# Editing a nanobody against a DUF4258 protein

The target is a DUF4258 domain-containing protein from Paenibacillaceae.

Target sequence: MNYRQDNWPYELDCIRKGITGEEGYLTDISRHYTDDRLEMRGFDRTDIACAILTGIIVEGYSPEANRVRSSRSSGLVAPSRCILGRSLKGEWFIVVVGLVSTRNFHVITCTQTSYRHQQMIAKLENNLGEQ

Starting nanobody, numbered sequentially along the chain: EVQLVESGGGLVQAGGSLRLFCAASGFTISYFAVAWLRQAPGKRREWVAMILTNGSTYYADSVKDRFTISRDNAKNTVSLQMNSLKPEDTAIYFCAAVRSAGTSSSKNSGHWGQGTQVTVSS

The structures and binding effects described here, however plausible, are computed rather than measured.

## The CDR3 and CDR2 loops

The first round changes the binder's serine 106 to threonine, in CDR3, where the serine rests against the target's Glu125. The variant ranks about level with the starting design, which remains the reference, the best design so far and the basis for each edit. Threonine keeps that contact and reaches target Trp92, while binder Ala101 loses touch with target Ile56, so gain and loss may cancel.

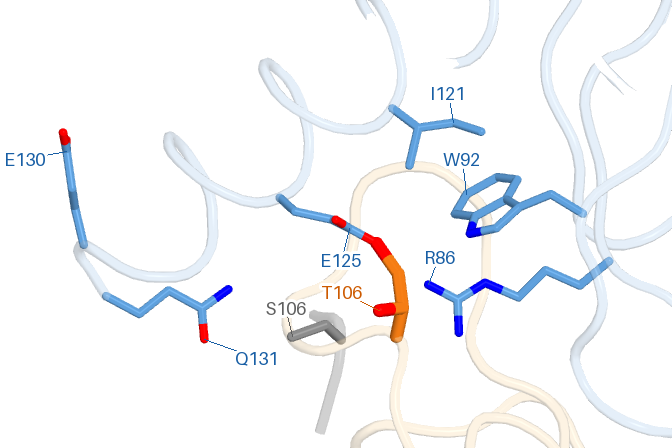
Serine 106 to threonine, with the old side chain gray, the new one orange and target residues, including Trp92 and Glu125, blue. In every panel, a dashed line is a polar contact in that particular model; the text counts only contacts that most of the models share.

In CDR2, leucine 52 to isoleucine alters a residue that only grazes the target's Leu53 and Thr54. Predicted affinity is lower. The variant cannot be placed reliably on the target, so there are no contacts to explain the cost of moving the side chain's branch.

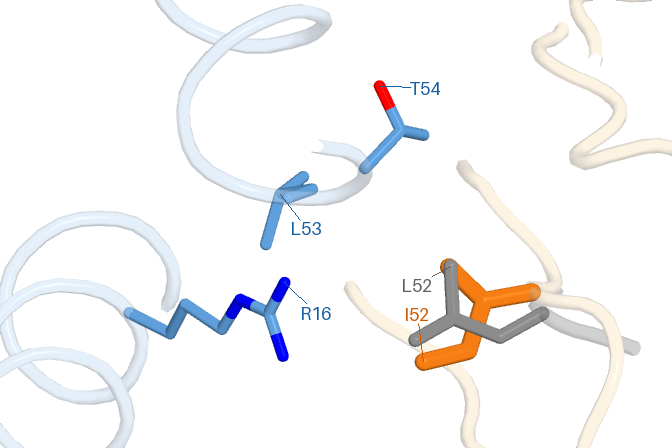
Leucine 52 to isoleucine, with target Arg16, Leu53 and Thr54.

Back in CDR3, serine 109 to tyrosine replaces a side chain in faint contact with the target's Arg86 and Gly90. This ranks worse. Again no dependable pose emerges, though the ring may simply need more room than the site offers.

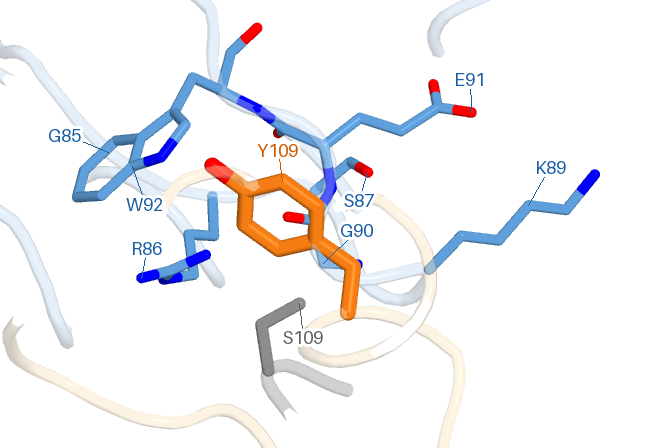
Serine 109 to tyrosine, laid onto the reference pose, with target Arg86, Gly90 and their neighbors.

The next round takes the same serine 109 to alanine, beside the same two target residues. Predicted affinity is much higher, and this design becomes the reference. Ala109 now sits snugly against target Arg86 and Gly90. A methyl group probably fits where a ring cannot, and avoids the cost of stripping water from a hydroxyl.

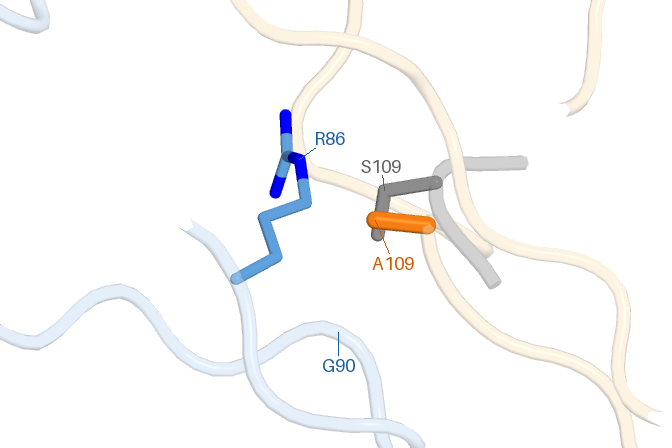
Serine 109 to alanine, with target Arg86 and Gly90.

Leucine 52 to asparagine returns to CDR2, where the leucine now brushes the target's Arg16, Leu53 and Thr54. The edit is computed to be strongly unfavorable, even though asparagine makes a hydrogen bond to the backbone of target Leu53. Taken with isoleucine, this suggests that both leucine's shape and its nonpolar character matter, perhaps in supporting the loop.

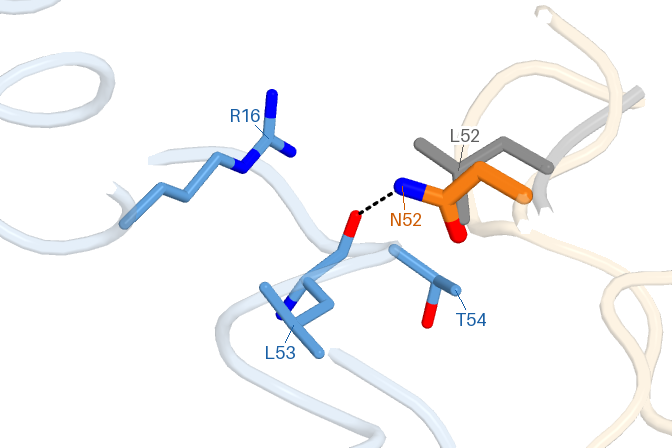
Leucine 52 to asparagine, with target Arg16, Leu53 and Thr54.

## CDR3 along the target's Thr54 to Ile56

Serine 100 to glutamate lengthens a binder side chain that just reaches the target's Thr54 and Arg86. The variant ranks better and is the new reference, carrying Ala109 with it. Glu100 lies against target Thr54 without forming a salt bridge, so the benefit may come from packing more than from charge.

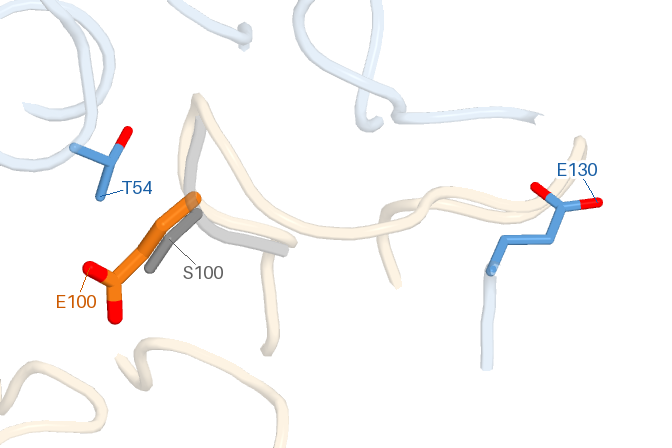
Serine 100 to glutamate, with target Thr54 and Glu130.

Next door comes alanine 101 to phenylalanine. The alanine shares a main-chain hydrogen bond with target Thr54 and nestles among target Gly55, Ile56 and Trp92. Predicted affinity is far lower with the ring. The hydrogen bond survives, and phenylalanine adds target Leu84 and Leu124, but it leaves Gly55, and binder Tyr58 parts from target Arg16. Accommodating that bulk here probably shifts the binder at the expense of its wider fit.

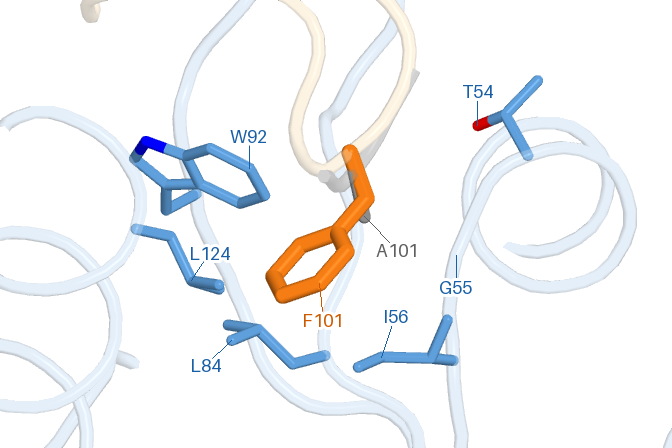
Alanine 101 to phenylalanine, with target Thr54, Ile56, Leu84, Trp92 and Leu124.

Glycine 102 to leucine adds a side chain where the binder has no lasting contact with the target. It is computed to be unfavorable. Leucine does pack against target Ile56, but a large residue may constrain the loop by more than that contact repays.

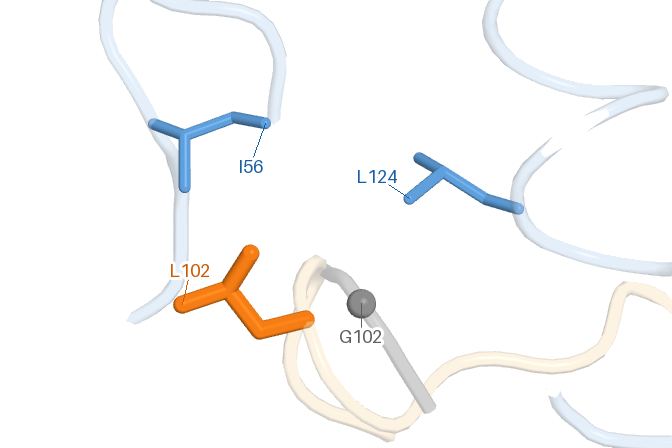
Glycine 102 to leucine, with target Ile56 and Leu124.

Glutamate 100 to glycine removes the side chain lying on target Thr54. The design ranks far worse. Only glancing contacts with target Thr54 and Arg86 remain, much as with serine. This supports a role for glutamate's packing, and glycine may also leave the loop too flexible.

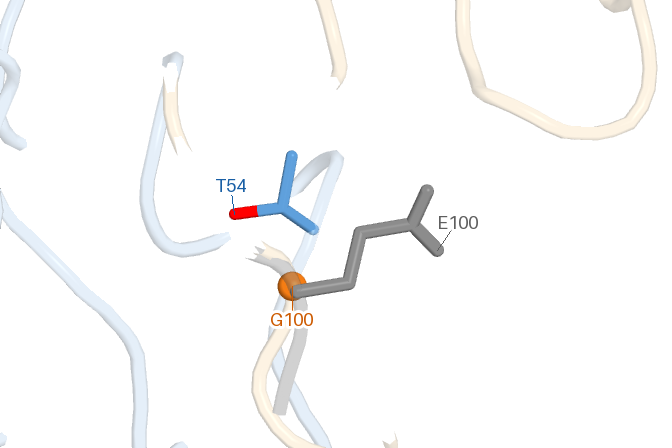
Glutamate 100 to glycine, with target Thr54.

Alanine 101 to serine puts a hydroxyl on the methyl that meets target Gly55, Ile56 and Trp92. Predicted affinity is lower. Serine retains all of alanine's contacts and adds a hydrogen bond to the backbone of target Leu84, which apparently does not pay for burying a polar group in a largely nonpolar spot.

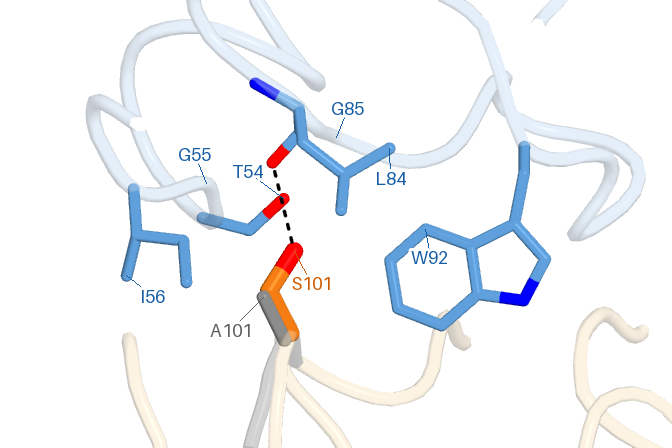
Alanine 101 to serine, with target Thr54, Gly55, Ile56, Leu84 and Trp92.

Alanine 101 to histidine changes that residue again, in the niche where its backbone bonds to target Thr54. The ranking is essentially unchanged, and the reference keeps alanine. Histidine gives up both the niche and the bond to lie on target Leu128. In the framework, binder Arg44 gains a salt bridge to target Asp35, while binder Arg45 loses its hydrogen bond to target Thr46; binder Tyr58 also leaves target Arg16. This looks like an alternative pose of similar merit, so it is no evidence that the niche accepts a ring.

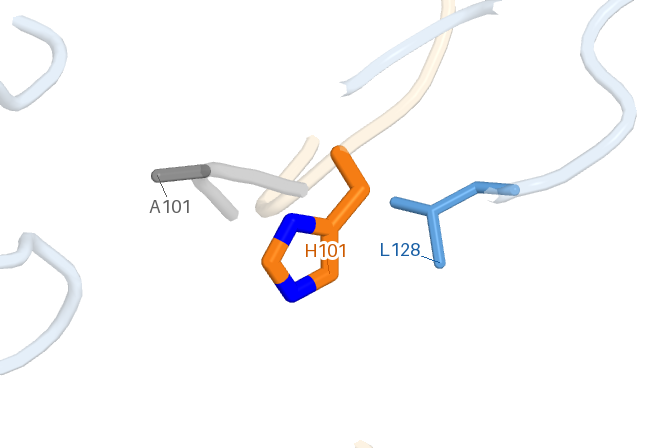
Alanine 101 to histidine, with the old binder laid onto the new pose and target Leu128 drawn.

## The middle of CDR3 and the target's C-terminal end

Threonine 103 to valine swaps a hydroxyl for a methyl at a binder position with no consistent target partner. The edit is computed to be neutral and is not kept. Valine skims target Leu128 and Gln131, probably too lightly to matter, and a salt bridge from binder Arg44 to target Glu39 brings no evident gain.

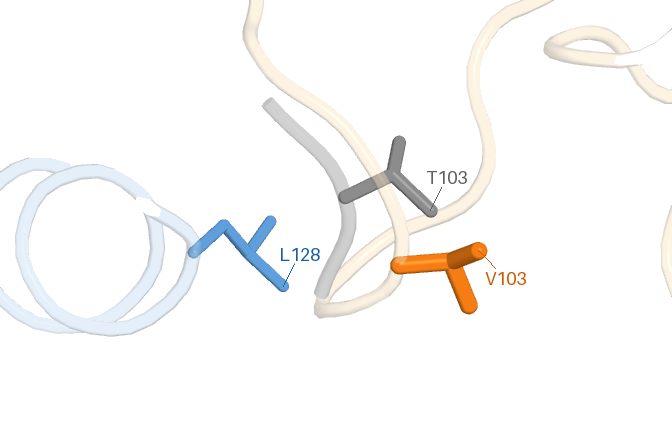
Threonine 103 to valine, with target Leu128.

Serine 105 to glycine deletes a binder side chain that leans on target Glu125. Predicted affinity holds steady, and the reference stands. Glycine has only a slight contact with target Arg86, which suggests that the one with Glu125 is worth little.

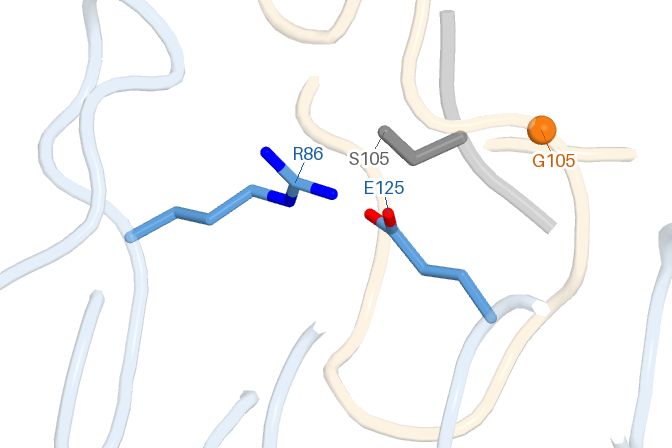
Serine 105 to glycine, with target Arg86 and Glu125.

Glycine 102 to alanine revisits the binder glycine that has no steady partner. It ranks about the same and is not carried forward. The methyl grazes target Ile56 and Leu128, and binder Arg44 pairs with target Asp35. The loop seems to tolerate a small side chain here more readily than leucine.

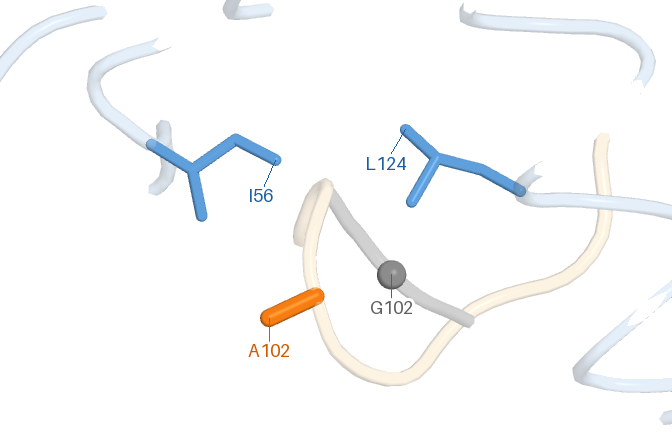
Glycine 102 to alanine, with target Ile56 and Leu124.

Threonine 103 to serine trims a methyl from the neighboring residue, also free of lasting contacts. Predicted affinity is little changed, so threonine stays. Serine just reaches target Leu128, and the bridge from binder Arg44 to target Asp35 appears again without benefit. The methyl is probably dispensable.

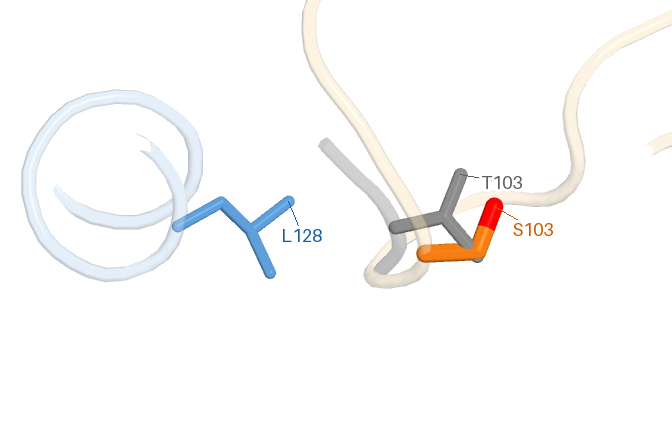
Threonine 103 to serine, with target Leu128.

Threonine 103 to lysine brings length and positive charge to the same unengaged position. This too is computed to be neutral, leaving the reference as it is. Lysine only brushes target Leu128. Such indifference to chemistry suggests a side chain facing mostly solvent.

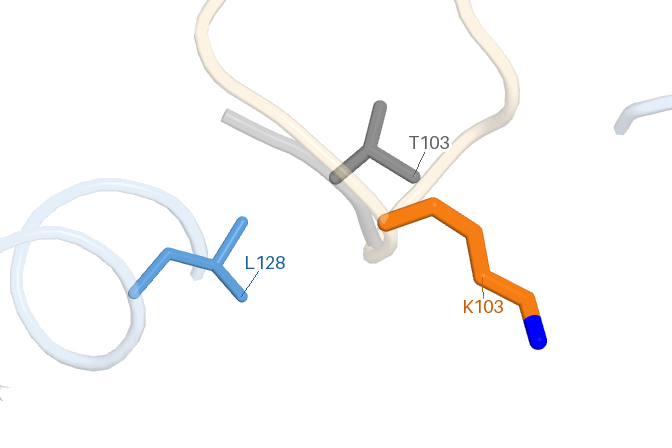
Threonine 103 to lysine, with target Leu128.

## CDR2 against the target's helices

Tyrosine 58 to valine shortens a binder side chain that spans the target's Arg16, Thr20 and Leu53. The variant ranks far worse. Valine holds on to Thr20 and Leu53 but loses Arg16. The broad ring probably covers this surface, including the long arginine side chain, in a way a short branched residue cannot.

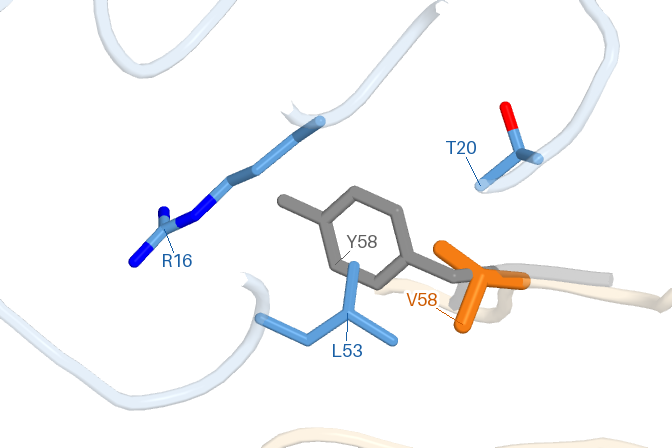
Tyrosine 58 to valine, with target Arg16, Thr20 and Leu53.

## The interface as a whole

The best design combines serine 109 to alanine with serine 100 to glutamate. It ranks far better than the start, and its interface is predicted with moderate confidence.

Final sequence: EVQLVESGGGLVQAGGSLRLFCAASGFTISYFAVAWLRQAPGKRREWVAMILTNGSTYYADSVKDRFTISRDNAKNTVSLQMNSLKPEDTAIYFCAAVREAGTSSSKNAGHWGQGTQVTVSS

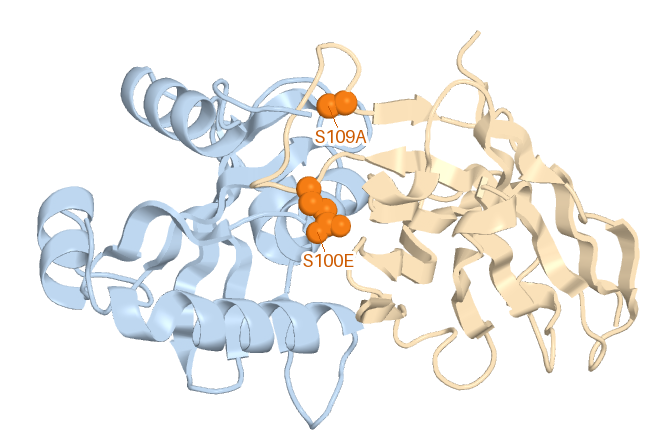
The final complex, with the target pale blue, the binder pale orange and the binder's changed side chains, Glu100 and Ala109, as orange spheres.

The predictions favor a binder that covers the target's helical surface around Cys50, Leu53 and Thr54 and continues onto Arg86 and Leu88. Binder Leu37, Trp47, Met50, Val98 and Trp112 supply nonpolar packing, binder Arg45 forms a salt bridge with target Asp44, and binder Arg99 makes a backbone hydrogen bond to target Arg86. None of these is edited, so their importance is inferred from the model alone.

Among the edited binder positions, the predictions favor a small nonpolar residue at 109, glutamate at 100 to reach target Thr54, leucine at 52 and the tyrosine ring at 58. Alanine suits the niche at 101, and histidine matches it only in a different pose. Position 102 does best kept small, while 103, 105 and 106 tolerate the edits tried.

They disfavor tyrosine at 109, phenylalanine or serine at 101, bulk at 102, isoleucine or asparagine at 52, and shorter side chains at 58 or 100. Extra hydrogen bonds at 52 and 101 and salt bridges from binder Arg44 come with no gain in predicted affinity, so close, unstrained packing appears to count for more on this target.